A phenylalanine, flanked by an arginine and a glutamate on the same helix, marked one end of the site studied here. The target was a WXG100 family type VII secretion target from a Chloroflexota bacterium, possibly a single domain of it, and the binder was a three-helix, 63-residue miniprotein. All structures and changes in binding came from computation, not experiment.

Target sequence: MPEEFSVDPESLLRASARFSLESVELDAALARLRESLSALGDVCGDDEQGHTFGAAYKPNVAKLDKAMANLVEGLGGIGDAFDVMATNYLGGDSASQVRSR

Starting binder: MSVEEELREPRSILERILSALKEMPTPEARRAYRYFKRVGEEIFSEEAIEEEVELVRRARELQ

Here is the predicted structure of the unmutated complex.
Amino acid sequence: MPEEFSVDPESLLRASARFSLESVELDAALARLRESLSALGDVCGDDEQGHTFGAAYKPNVAKLDKAMANLVEGLGGIGDAFDVMATNYLGGDSASQVRSR
Amino acid sequence: MSVEEELREPRSILERILSALKEMPTPEARRAYRYFKRVGEEIFSEEAIEEEVELVRRARELQ
């Protein structure tokens, strides 16, 4: 694999667009997973047996949820940086174009 | 529908994100690649998914 970035600007834009598209898909998939785990957390805490298991279950789910939230935050930050970089690299004035979705 | 599928879907998408980052030979993309690969292995490795599935199975058994 090349170690340097001597790639043409259109290849960089295409890869950045792929990243952004997949990031939206990942956000959606993570949101579904977080919702599913949250719904199950309430069920396991209702009785004595569920209370005992819930004490172990909820901390593990919370760790997973934080990891997913960190991943989402990282995706957004990287995507923003790539959008700025691609816009500046092409010299495009995209403020007057379709930039919002 | 199954929790295993819900866990594997984000893993599959993350693998495609890593592929896209590899096509961007910039220092920023390489740093992002290492970050997302490490985080993904922490929460979506085979071992992590098996552990998470077991947690969900046990929670459902309490219903």
């Amino acid at each position: 694999m090349p170690e340097e970035f001597s790639v043409d600007p259109e290849s960089l834009l295409r890869a950045s667009a792929r990243f952004s598209l997949e990031s939206v898909e990942l956000d959606a998939a993570l949101a579904r997973l977080r919702e599913s785990l949250s719904a199950l957390g309430d069920v396991c805490g209702d009785d004595e047996q569920g209370h005992t298991f819930g004490a172990a279950y909820k901390p593990n789910v919370a760790k997973l949820d934080k990891a997913m939230a960190n991943l989402v935050e990282g995706l957004g930050g990287i995507g923003d940086a790539f959008d700025v970089m691609a816009t500046n690299y092409l010299g495009g004035d995209s403020a007057s174009q379709v930039r919002s979705r | 529908m199954s929790v295993e599928e819900e866990l594997r879907e984000p893993r599959s998408i993350l693998e495609r994100i890593l592929s896209a980052l590899k096509e961007m030979p910039t220092p920023e993309a390489r740093r992002a690649y290492r970050y997302f690969k490490r985080v993904g292995e922490e929460i979506f490795s085979e071992e992590a998914i098996e552990e998470e599935v077991e947690l969900v199975r046990r929670a459902r058994e309490l219903q």

Each mutant of the binder was built on and compared with the reference, the best design up to that point.

## Glu6Leu

The predicted effect of Glu6Leu on affinity was strongly detrimental. Glu6, in the binder's first helix, had hydrogen-bonded to target Ser36, which leucine's side chain cannot do. The mutant could not be placed reliably, suggesting that this polar contact mattered.

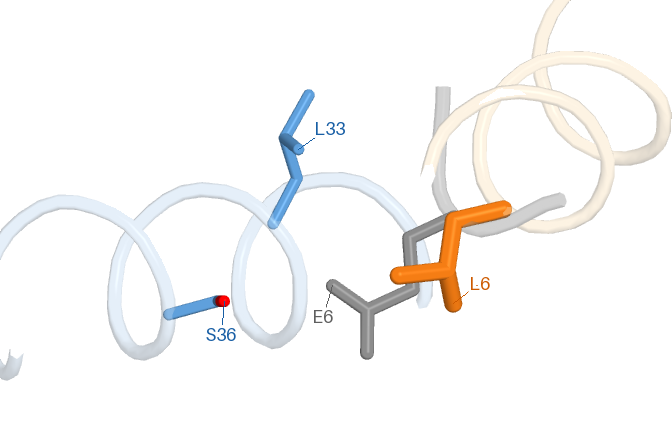
Glu6Leu beside target Leu33 and Ser36, with the old side chain gray, the new one orange and target residues blue. Dashes in these pictures mark polar contacts in a single prediction; the text follows the consensus of the predictions, so the two can differ.

## Leu21Phe

With Leu21Phe, the complex was predicted to form far less readily. Leu21, late in the first helix, had rested against target Phe19 and Phe82. No dependable binding mode emerged, perhaps because a rigid ring was too bulky there.

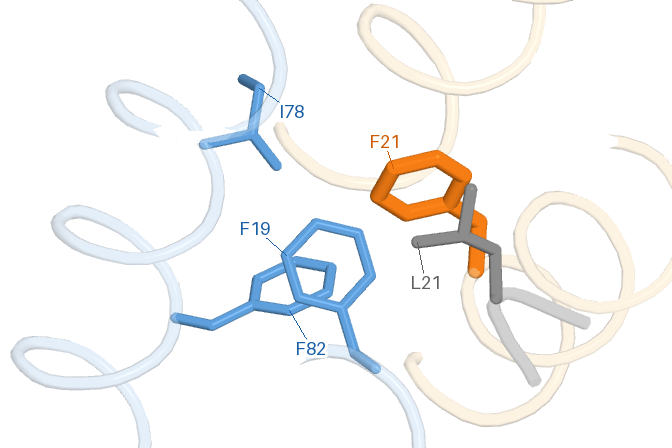
Leu21Phe near target Phe19, Ile78 and Phe82.

## Ala20Glu + Leu62Arg

Ala20Glu + Leu62Arg signalled a loss of predicted affinity. Glu20 added a salt bridge to target Arg18 but lay near the like charge of target Glu22, and binder Glu23 lost its own bridge to Arg18. In the third helix, Arg62 kept leucine's contact with target Phe53 and added Gln49. Neither substitution could be blamed individually.

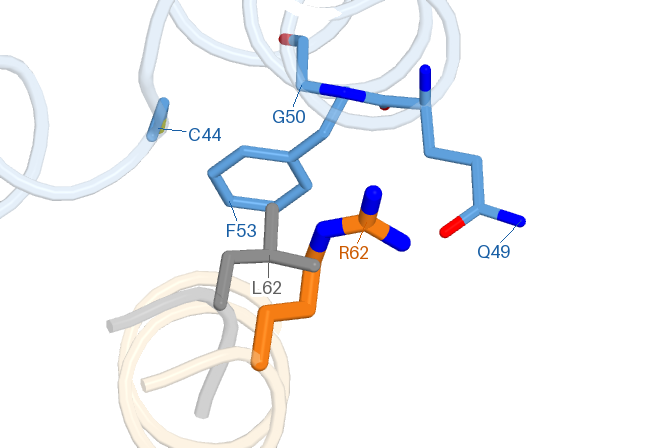
Leu62Arg near target Gln49 and Phe53.

## Thr26Ile + Phe44Gln

A binder carrying Thr26Ile + Phe44Gln was expected to bind much less strongly. Thr26, in the first loop, had only grazed target Leu12, and Phe44, in the second helix, target Leu30, Leu33 and Leu71. These faint contacts hardly explained why the mutant's placement became uncertain.

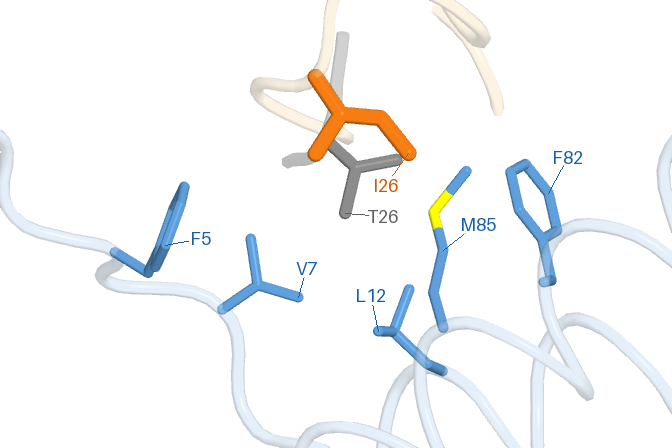
Thr26Ile near target Leu12, Phe82 and Met85.

## Tyr35Trp

Tyr35Trp gave a predicted gain in affinity. In the second helix, tyrosine had just brushed target Asn70, whereas tryptophan lay against target Leu71, and binder Phe44 now met target Met68. The larger ring probably reached hydrophobic surface more effectively. This mutant became the reference.

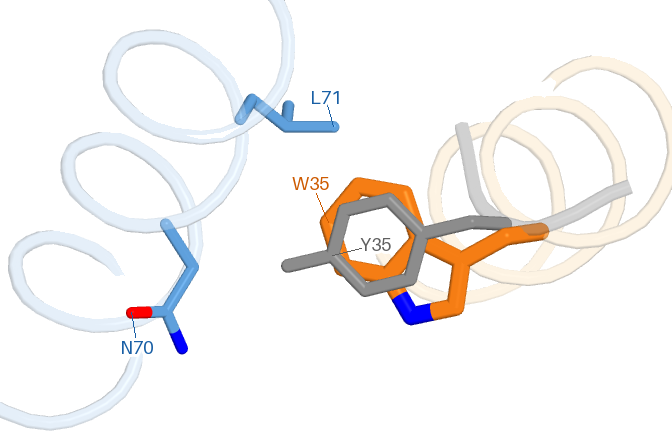
Tyr35Trp beside target Asn70 and Leu71.

## Pro10Met + Arg60Glu

The modelled effect of Pro10Met + Arg60Glu was detrimental. Pro10, in the first helix, had contacted target Ala29 and Leu30; methionine spread across Leu26, Ala29, Leu33 and Met68. However, binder Glu6 lost its hydrogen bond and binder Leu7 and Glu9 lost packing, suggesting that methionine displaced its neighbours. Position 60 stayed marginal to target Leu40.

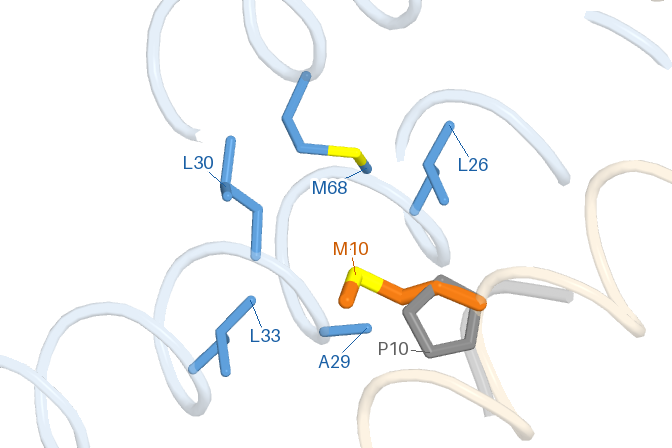
Pro10Met among target Leu26, Ala29, Leu33 and Met68.

## Ile17Val + Val39Ala

After Ile17Val + Val39Ala, the complex was expected to form less readily. In the first helix, Val17 retained target Phe19 and Glu22 but exchanged Leu26 for Leu75, while binder Ala20 and Glu23 disengaged from target Arg18. Position 39, in the second helix, only skimmed target Leu71 either way. The shorter residue at 17 may have unsettled its helix.

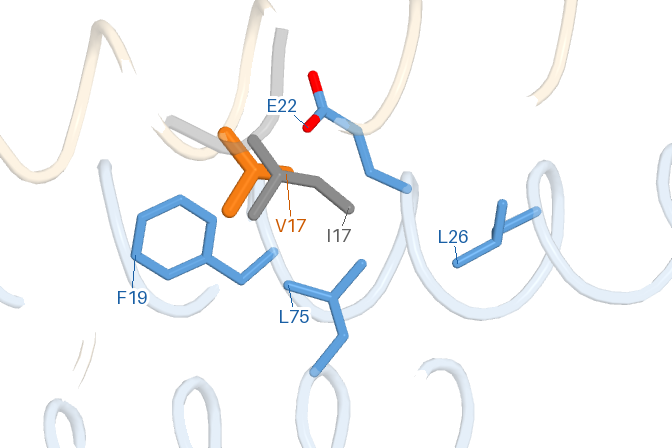
Ile17Val among target Phe19, Glu22, Leu26 and Leu75.

## Arg16Asn + Ile43Val

Arg16Asn + Ile43Val registered as a predicted affinity loss. Arg16 had formed salt bridges from the first helix to target Glu22 and Glu25; neutral asparagine merely touched Glu22. Val43, in the second helix, preserved isoleucine's contacts with target Leu64 and Ala67. The missing charge was the likelier cause, though it was not tested alone.

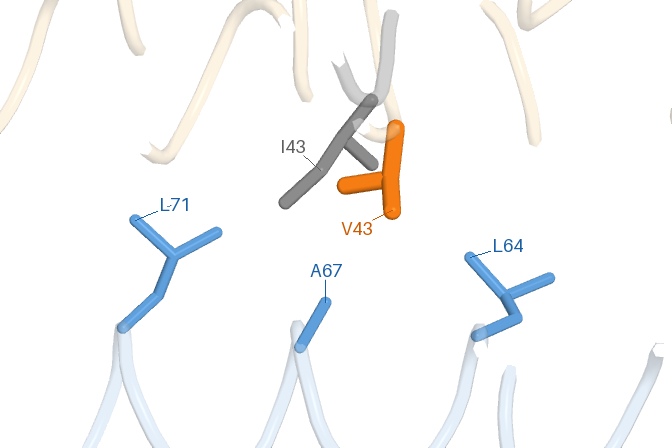
Ile43Val near target Leu64, Ala67 and Leu71.

## Ile17Thr

Ile17Thr was predicted to make the binder hold the target far less strongly. Isoleucine had nestled against target Phe19, Glu22 and Leu26. Threonine, smaller and polar, presumably suited this largely hydrophobic spot poorly, and no convincing complex was obtained.

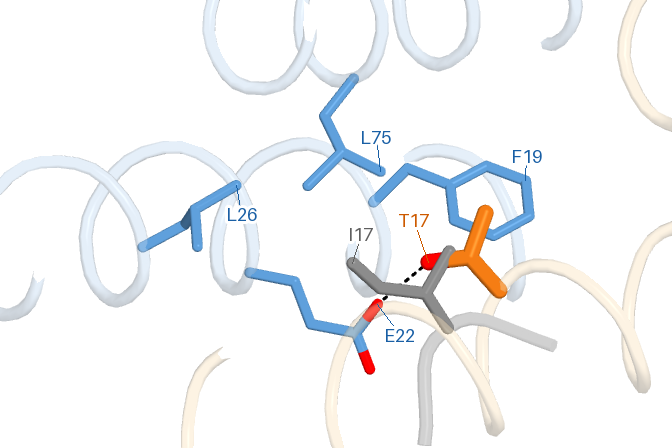
Ile17Thr among target Phe19, Glu22 and Leu26.

## Ala20Pro + Phe36Trp

Ala20Pro + Phe36Trp brought a large drop in predicted affinity. Ala20 had touched target Arg18, and Phe36, in the second helix, had sat among target Leu71, Leu75 and Ile78. Proline could have distorted the first helix, or tryptophan overfilled the pocket; the mutant's position was too uncertain to tell.

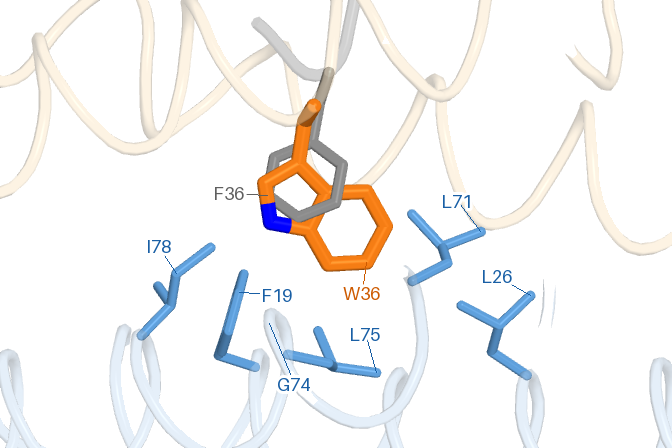
Phe36Trp among target Leu71, Leu75 and Ile78.

## Thr26Arg + Leu62Glu

The computed effect of Thr26Arg + Leu62Glu on affinity was severely detrimental. Thr26 had made no consistent target contact, while Leu62 had covered target Phe53. Glutamate is a poor partner for an aromatic face, but with no trustworthy model of the complex, the loop arginine remained equally suspect.

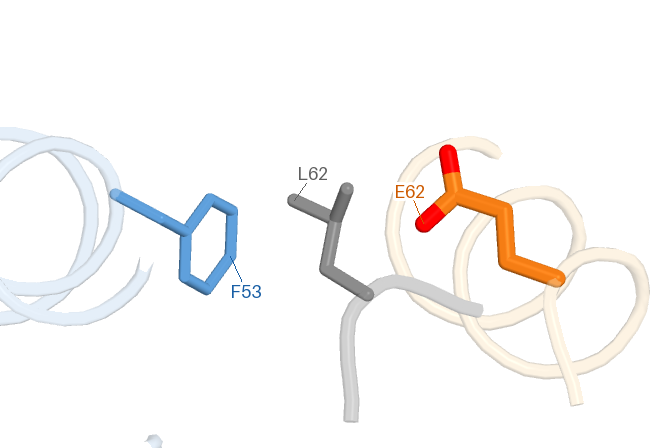
Leu62Glu beside target Phe53, with the mutant laid onto the reference's pose.

## Met24Tyr

With Met24Tyr, the complex was predicted to form less readily. Met24, in the first loop, had reached target Leu12, Ala15 and Phe82. Tyrosine lost Leu12, and binder Pro25 lost target Val7, so flexible methionine probably fitted this corner better.

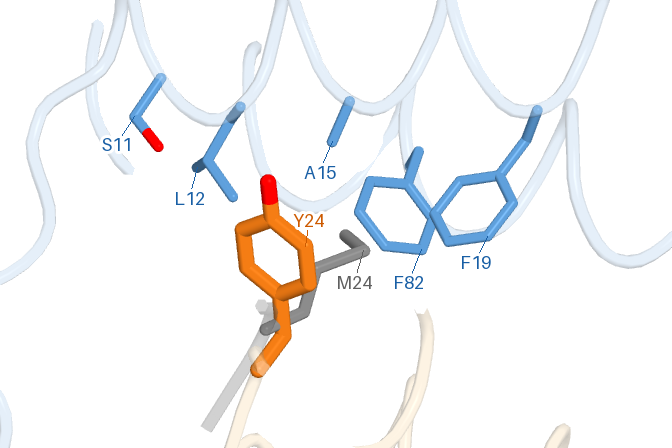
Met24Tyr near target Leu12, Ala15 and Phe82.

## Pro25Leu + Ala29Leu

Pro25Leu + Ala29Leu pointed to a gain in predicted affinity. Ala29, early in the second helix, had scarcely reached target Phe82; leucine engaged target Ile78 and Met85. In the loop, Leu25 gave up proline's contact with target Val7, which binder Met24 took over. Filling the space at 29 plausibly helped, although the substitutions were not separated. Both entered the reference.

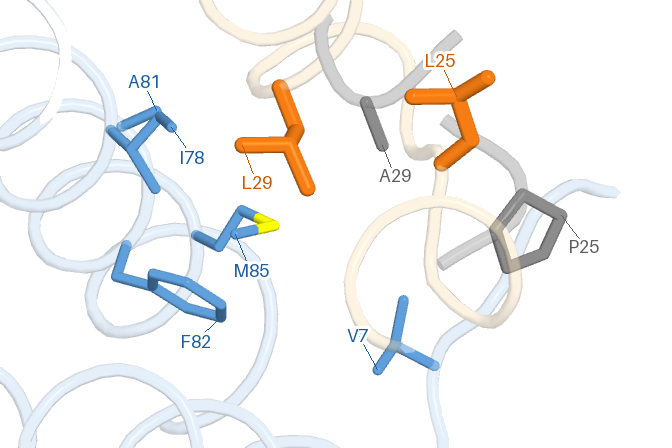
Pro25Leu + Ala29Leu near target Val7, Ile78, Phe82 and Met85.

## Ala20Glu + Val39Ala

A binder edited by Ala20Glu + Val39Ala was expected to bind more strongly. Glu20 again bridged to target Arg18, despite the nearby Glu22. Ala39 kept target Leu71 but released Asn70, while binder Leu29 gained target Ala81 and Phe82, and binder Ile43 gained target Met68. The smaller residue may have let the second helix settle closer. Each substitution had earlier appeared in an unfavourable pair, so context evidently mattered. Both were carried forward.

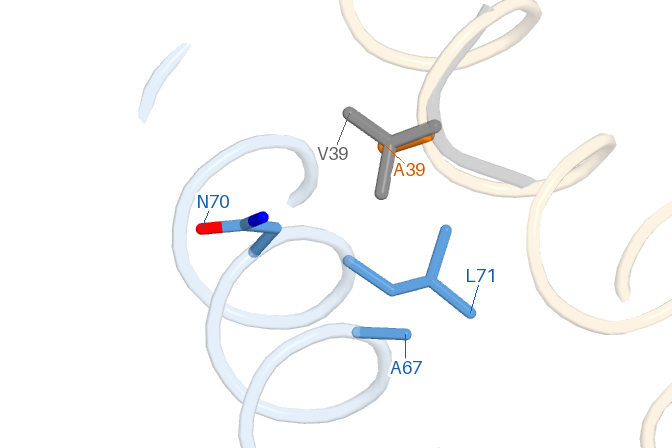
Val39Ala near target Ala67, Asn70 and Leu71.

## Ile13His + Leu21Phe

Ile13His + Leu21Phe produced a steep predicted loss of affinity. His13, in the first helix, kept isoleucine's contacts with target Glu25 and Leu26, but Phe21 left target Ile78 and Phe82 for Arg18 and Phe19. The binder shifted, and its Glu28 lost a hydrogen bond to target Tyr89. This agreed with the earlier result for Leu21Phe, without clearing histidine.

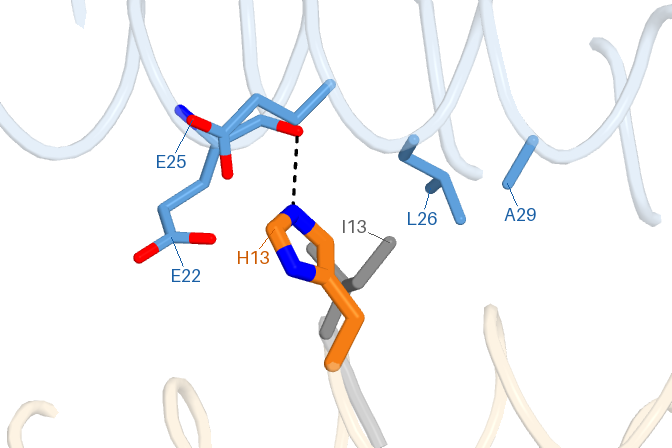
Ile13His near target Glu22, Glu25 and Leu26.

## Ala39Gln + Leu55Tyr

The expected effect of Ala39Gln + Leu55Tyr on affinity was detrimental. Gln39 added target Asn70 to Leu71, and Tyr55, in the third helix, kept leucine's contacts with target Tyr57 and Asn60. Binder Leu29 lost target Phe82 and binder Arg58 lost target Phe53, perhaps through added bulk, although other contacts were gained.

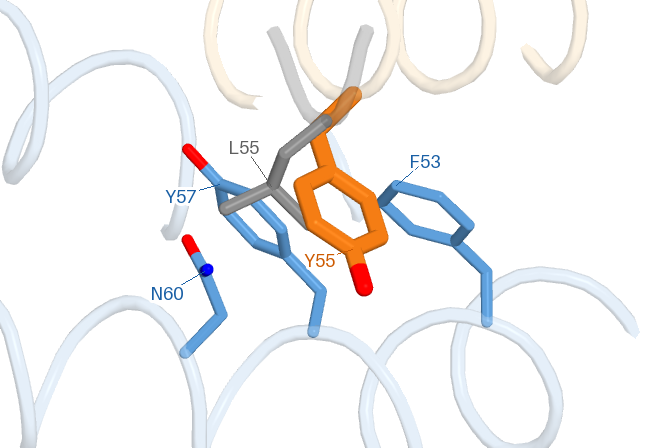
Leu55Tyr near target Phe53, Tyr57 and Asn60.

## Ile17Val

With Ile17Val alone, the complex was predicted to form much less readily. Valine kept target Glu22 but traded Phe19 for Leu75, and binder Glu28, Phe36 and Ala59 lost contacts with target Tyr89, Leu26 and Tyr57, respectively. Isoleucine's extra carbon apparently helped to seat the whole binder.

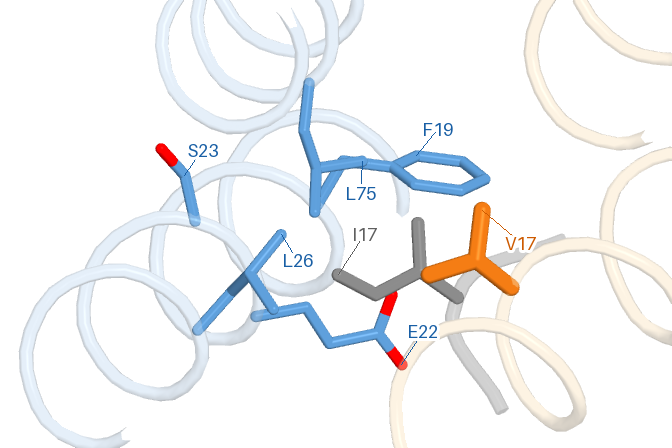
Ile17Val among target Phe19, Glu22 and Leu75.

## What the predictions favoured

The best design carried Ala20Glu + Pro25Leu + Ala29Leu + Tyr35Trp + Val39Ala. It was predicted to bind far better than the starting binder, with a confidently modelled interface.

Final binder: MSVEEELREPRSILERILSELKEMLTPELRRAYRWFKRAGEEIFSEEAIEEEVELVRRARELQ

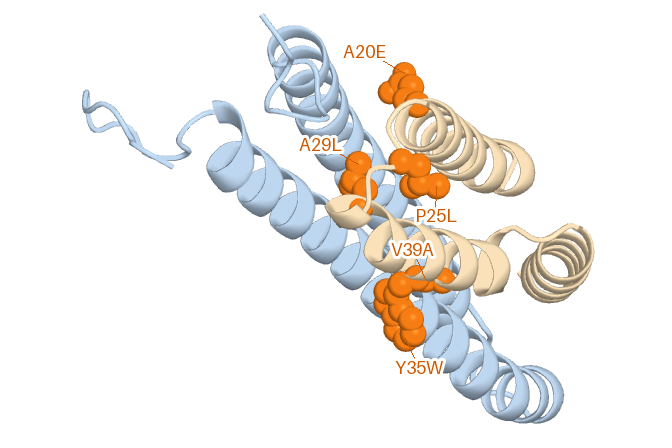
The final complex, with the target pale blue, the binder pale orange and side chains differing from the start as orange spheres.

The predictions favoured closely sized hydrophobic residues along the target's helices: binder Ile17 against Phe19, Leu21 against Ile78 and Phe82, and flexible Met24 near Leu12. Tryptophan at binder position 35 was beneficial on its own. The support for Leu29 against target Met85, Phe36 among Leu71, Leu75 and Ile78, small Ala39 over Leu71 and Leu62 on Phe53 came only from paired substitutions.

At the edges, the favoured designs offered polar partners: binder Glu6 for target Ser36, Arg16 for Glu22 and Glu25, Glu20 for Arg18, and Glu28 for Tyr89. The changes to avoid, on these predictions, were a smaller or polar residue at 17, aromatic rings at 21 or 24, and a hydrophobic replacement for Glu6.